Mutating a minibinder against a viral DUF559 domain-containing protein

The binder covers a largely helical surface of its target, a viral DUF559 domain-containing protein. Residues from near both ends of the target chain meet here, forming a patch of nonpolar side chains mixed with amides and lysines.

Target sequence: MAAKLSNVGQALQLLGFSYVTEHKFHPVRHWRFDYALPQLGIAIEYEGLYSKKSRHTSIKGFREDCRKYNEAALLGWVVIRVTNDMLKSGEVLDYLKKIQNVE

Starting binder sequence: EPVTFDQFFDRTMALVRGVSGDPNHEFTRDQLLDIFARALRTDPSSFESLFDRFFEMVKDEKTNKISAKDLQEIFENQKLMILIIIDRANQ

The starting binder, 91 residues long, meets this surface with its third and fifth helices. Each variant is made from the baseline, the best design so far, and compared with it. All structures and outcomes here are computed, and none has been checked by experiment.

R53Y+M57L changes two residues in binder helix 3. Arg53 hydrogen-bonds to the backbone of target Leu14, and Met57 packs against target Gln10, Gln13 and Leu14. The variant ranks far lower and is dropped. It has no reliably modelled binding arrangement, so its contacts cannot be read. Tyrosine may miss the backbone bond, or branched leucine may fit less well than flexible methionine, but the two effects cannot be separated.

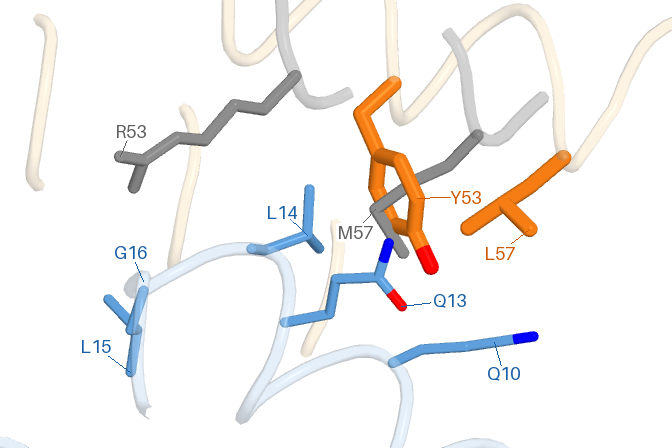
R53Y+M57L near target Gln10, Gln13 and Leu14, with old side chains in gray, new ones in orange and target residues in blue. Throughout, dashed lines are the polar contacts of just the one model drawn; a bond that most other predictions lack is treated as absent in the text.

G21K+L50I pairs a mutation at Gly21, a binder loop residue without lasting target contact, with one at Leu50, which rests on target Leu14 from helix 3. The ranking is essentially unchanged, and the baseline stays. Lys21 also makes no consistent contact, while Ile50 still packs on Leu14. An equally large nonpolar side chain seems able to do the same job.

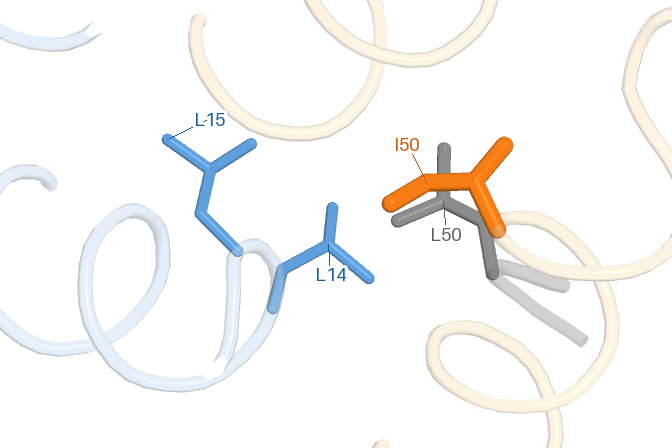
L50I beside target Leu14 and Leu15.

K79H replaces a lysine in binder helix 5 that only grazes target Lys88. This variant ranks higher and becomes the baseline. His79 packs against Lys88 and hydrogen-bonds to its backbone, and binder Leu80 gains a backbone hydrogen bond to target Asn7. The compact, mostly neutral ring probably suits a lysine neighbour better than another positive charge does, and may help seat this part of the helix.

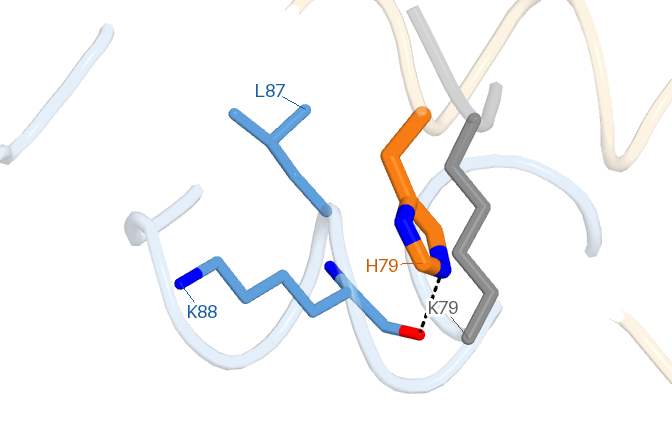
K79H with target Leu87 and Lys88.

L50A shortens the binder leucine that lies against target Leu14. The mutation is expected to reduce affinity sharply and is discarded. Ala50 hardly reaches Leu14, and binder His79 loses its packing on target Lys88. Since isoleucine keeps the Leu14 contact, the likely requirement is nonpolar bulk, without which the binder may shift enough to disturb another helix.

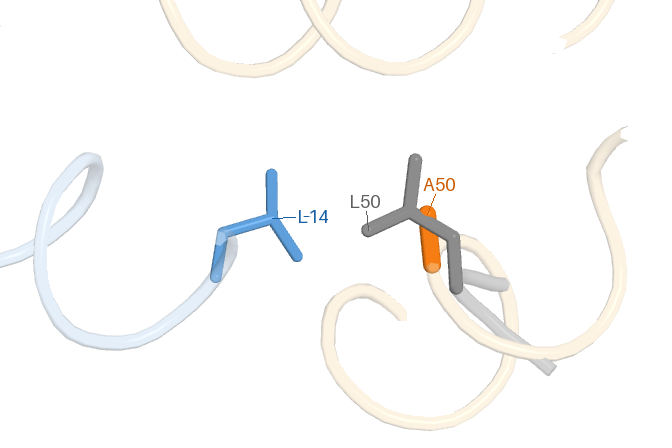
L50A next to target Leu14.

M57R puts a charged residue where binder Met57 lies across target Gln10, Gln13 and Leu14. It ranks lower, so methionine stays. Arg57 hydrogen-bonds to both glutamines and packs on Gln13, but no longer packs on Gln10 or Leu14. The new polar bonds apparently do not repay the lost packing.

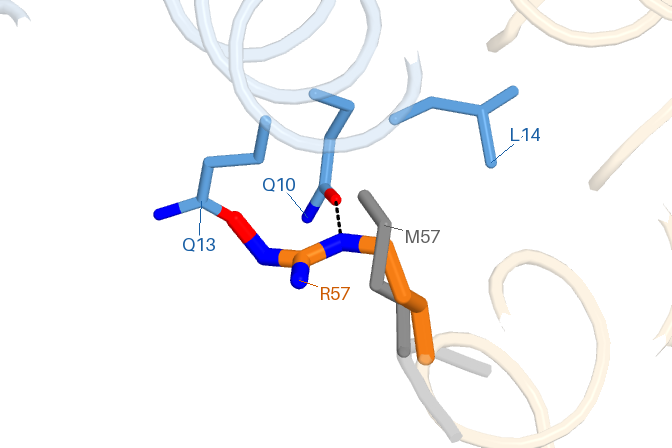
M57R with target Gln10, Gln13 and Leu14.

G21K+L80M combines the loop mutation with a change in binder helix 5. Gly21 has no stable contact, whereas Leu80 packs on target Ala11, Val92 and Leu93 and bonds to Asn7 through its backbone. The pair is expected to enhance affinity, and both mutations enter the baseline. Met80 keeps those contacts and adds packing on target Asn7 and Leu87, while Lys21 finds no regular partner. A longer, more flexible side chain filling the nonpolar pocket is a plausible explanation, though neither mutation is tested alone.

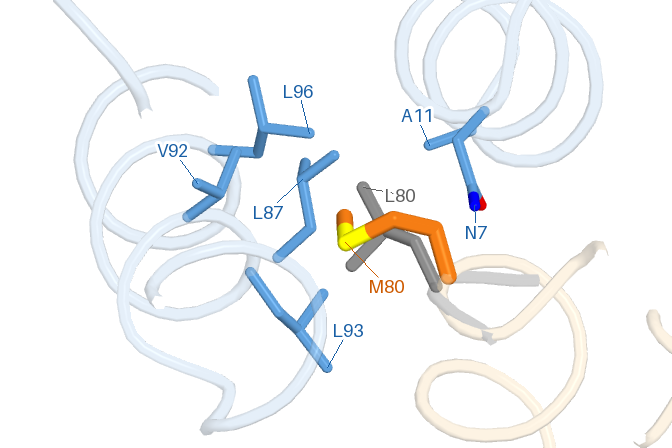
L80M among target Asn7, Ala11, Leu87, Val92, Leu93 and Leu96.

M57R+I84Q makes two nonpolar binder positions polar. Met57 touches target Gln10, Gln13 and Leu14, and Ile84 in helix 5 sits among target Ala11, Leu14, Leu15 and Leu93. The result ranks far below the baseline and is set aside. No dependable complex is predicted. M57R alone had a smaller cost on the previous baseline, which suggests that an amide in the nonpolar surroundings of position 84 adds to the damage.

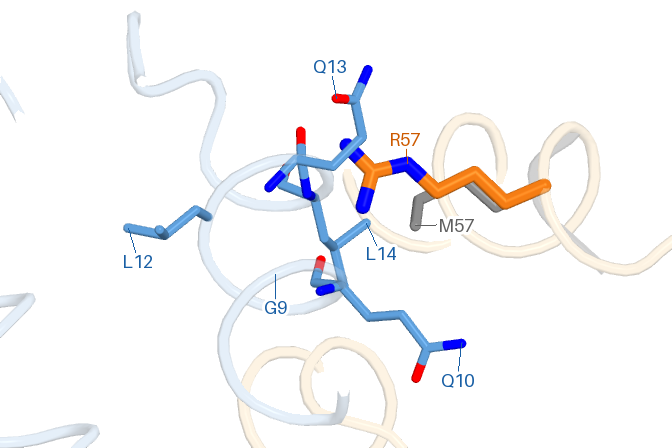
M57R, with the variant laid onto the earlier design's pose, near target Gln10, Gln13 and Leu14.

I84Y swaps the same binder isoleucine, with its contacts to target Ala11, Leu14, Leu15 and Leu93, for an aromatic residue. A large reduction in affinity is expected, and Ile84 is retained. The prediction does not settle on a trustworthy placement of the binder. The site may be too tight for a ring and offer no partner for its hydroxyl.

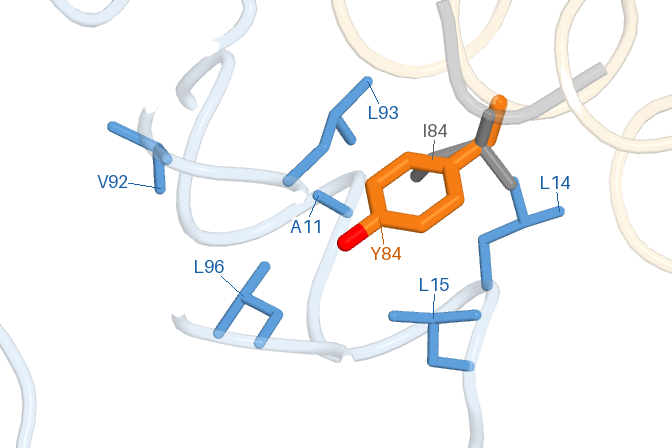
I84Y with target Ala11, Leu14, Leu15, Val92, Leu93 and Leu96.

M80R alters the binder methionine that packs on target Asn7, Ala11, Leu87, Val92 and Leu93 and forms a backbone bond to Asn7. This variant ranks much lower and is not kept. How it would sit on the target is uncertain. Arginine is long and flexible like methionine, but burying its charge among these mostly nonpolar residues is probably costly.

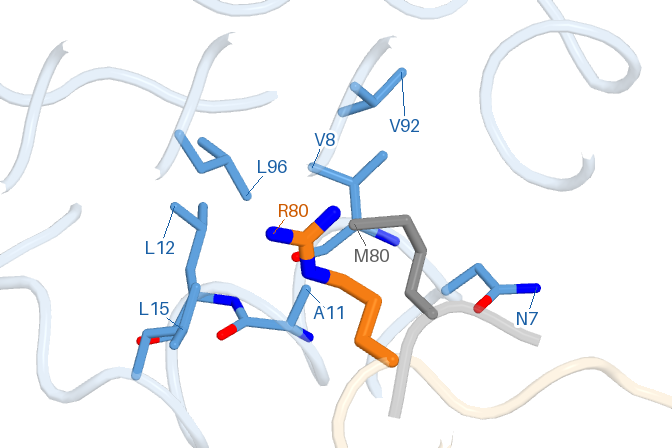
M80R, with the variant laid onto the earlier design's pose, near target Asn7, Ala11, Val92 and Leu96.

E56N removes a negative charge from binder helix 3, at a residue with no persistent target contact. It ranks level with the baseline, which stands. Asn56 does not engage the target either, so this charge appears to matter little, even right beside binder Met57.

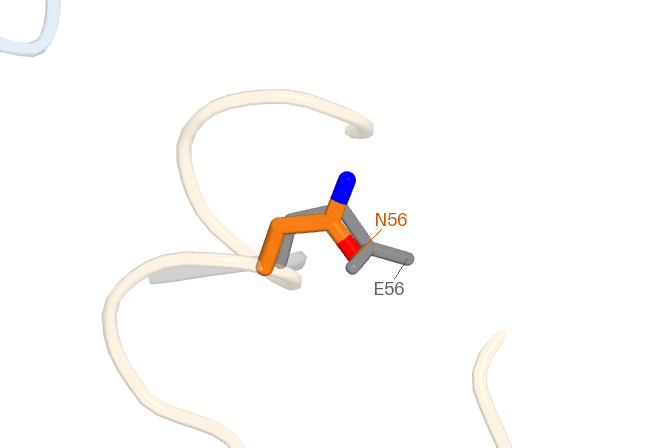
E56N, with no target residue close enough to be drawn.

M80D places a short acidic side chain where binder Met80 contacts target Asn7, Ala11, Leu87, Val92 and Leu93. It is expected to reduce affinity greatly and is rejected. Again the model gives no credible bound arrangement. Taken with the arginine result, this suggests that the pocket disfavors charge of either sign, and aspartate would also leave much of it empty.

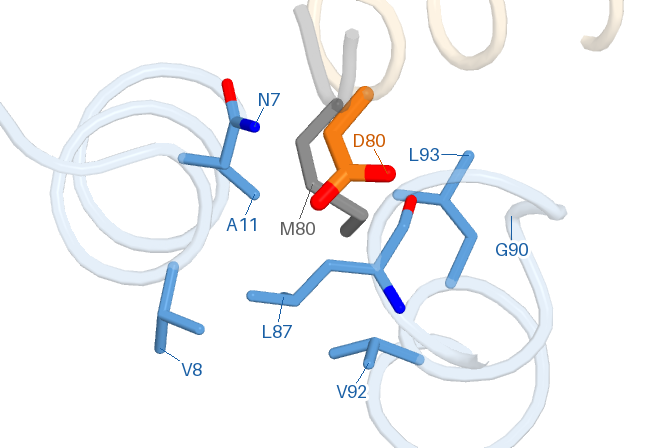
M80D among target Asn7, Ala11, Leu87, Val92 and Leu93.

Q78N+D87N changes binder Gln78, a loop residue resting on target Gln10, and binder Asp87 in helix 5, which packs on target Leu93 and Lys97 and forms a salt bridge with the latter. The pair ranks far lower, and neither mutation is carried forward. Asn78 hydrogen-bonds to Gln10, and Asn87 keeps only a hydrogen bond to Lys97. Binder His79 also loses its packing on target Lys88, and binder Met80 its backbone bond to target Asn7. Losing the charge pair could loosen helix 5, but Asn78 may share the blame.

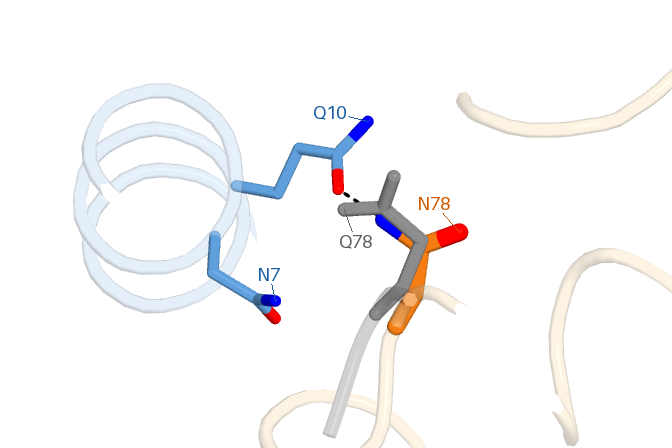
Q78N near target Asn7 and Gln10.

Q78S gives that binder loop position a small hydroxyl side chain in place of the glutamine packed against target Gln10. The variant ranks higher and is adopted as the baseline. Ser78 hydrogen-bonds to Gln10. Asn78 made such a bond too, so the bond alone does not guarantee a gain. Serine may form it with less crowding, although the accompanying D87N prevents a clean comparison.

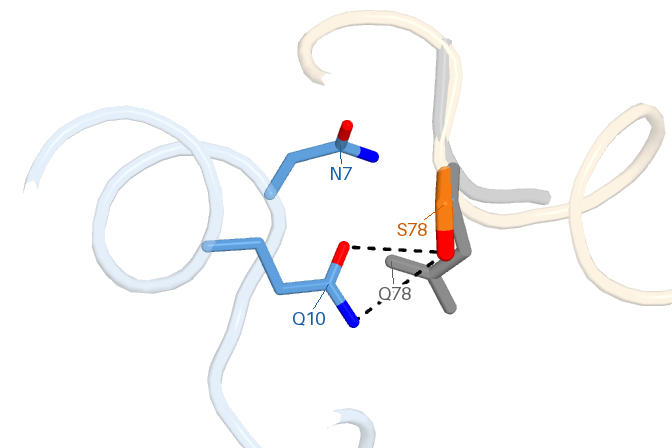
Q78S near target Asn7 and Gln10.

F5H changes a phenylalanine in binder helix 1 that has no regular contact with the target. Expected affinity is about the same, and the mutation is not taken up. His5 likewise stays out of the interface, which probably explains the lack of effect.

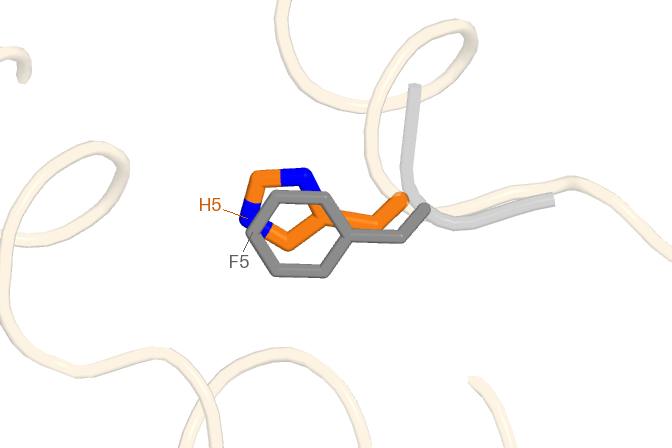
F5H, with no target residue near enough to show.

M80V substitutes a shorter, branched side chain for the binder methionine spanning target Asn7, Ala11, Leu87, Val92 and Leu93. It ranks lower, leaving Met80 in place. Val80 keeps the backbone bond to Asn7 and packs on Asn7 and Leu87, but loses Ala11, Val92 and Leu93. Binder Asp87 also stops packing on target Leu93 and Lys97. Valine seems to have suitable chemistry but too little reach, consistent with a milder penalty than either charged residue brings.

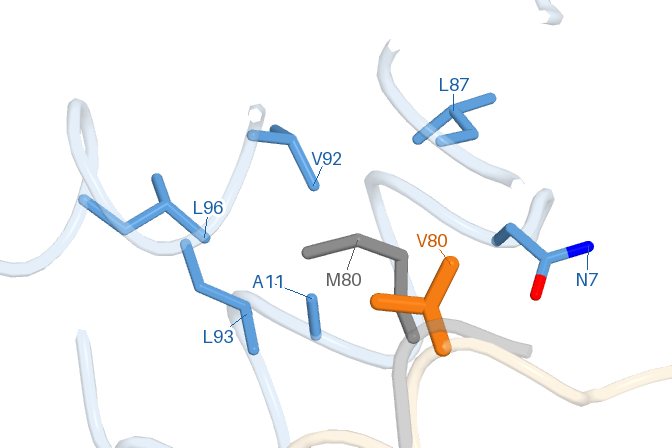
M80V with target Asn7, Ala11, Leu87, Val92, Leu93 and Leu96.

S46T adds a methyl group to a serine in binder helix 3 that makes no sustained target contact. The ranking shows no real change, and serine remains. Thr46 has no steady partner on the target either, so the interface probably does not sense the difference.

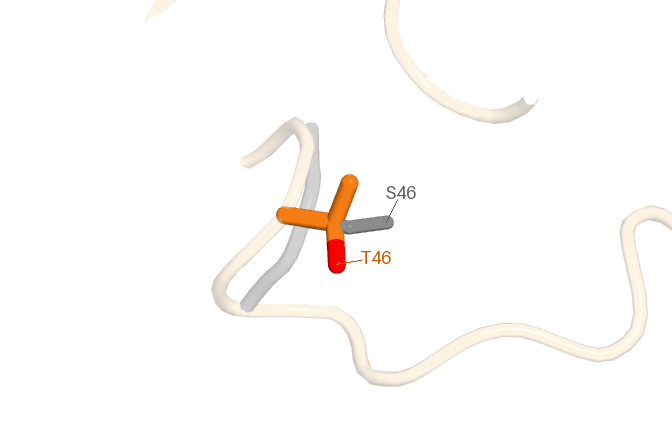
S46T, with no target residue close enough to appear.

The best design overall carries G21K+Q78S+K79H+L80M. It ranks far higher than the starting binder, and its interface is predicted with confidence.

Final binder sequence: EPVTFDQFFDRTMALVRGVSKDPNHEFTRDQLLDIFARALRTDPSSFESLFDRFFEMVKDEKTNKISAKDLQEIFENSHMMILIIIDRANQ

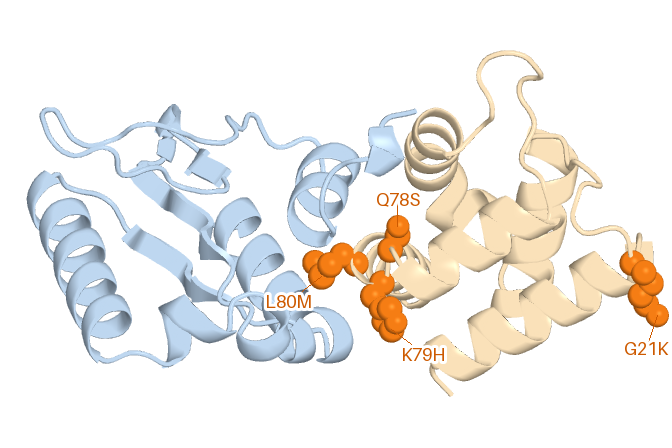
The whole final complex, with the target in pale blue, the binder in pale orange and side chains that differ from the start as orange spheres.

The predictions favor a binder that covers the target's nonpolar patch with well-fitted, nonaromatic hydrophobic side chains. Binder position 80 does best with methionine, which reaches target Ala11, Leu87, Val92 and Leu93. Position 84 favors isoleucine against target Ala11, Leu14, Leu15 and Leu93. Target Leu14 is also covered by a leucine or isoleucine at binder position 50 and by binder Met57 and Met81, the last of which is untested.

Around this core, the predictions favor compact polar residues: serine at binder position 78 to bond with target Gln10, and histidine at 79 against target Lys88. The backbones of binder residues 77, 79 and 80 all bond to target Asn7 in the final model. Binder Arg53, bonded to the backbone of target Leu14, and binder Asp87, paired with target Lys97, look worth keeping, though each is changed only alongside another mutation.

The changes to avoid, by these predictions, are charge or a short side chain at binder position 80, tyrosine and probably glutamine at 84, alanine at 50, and trading the packing of Met57 for arginine's hydrogen bonds. The mutations tried at binder positions 5, 46 and 56, which make no steady target contact, offer no expected gain.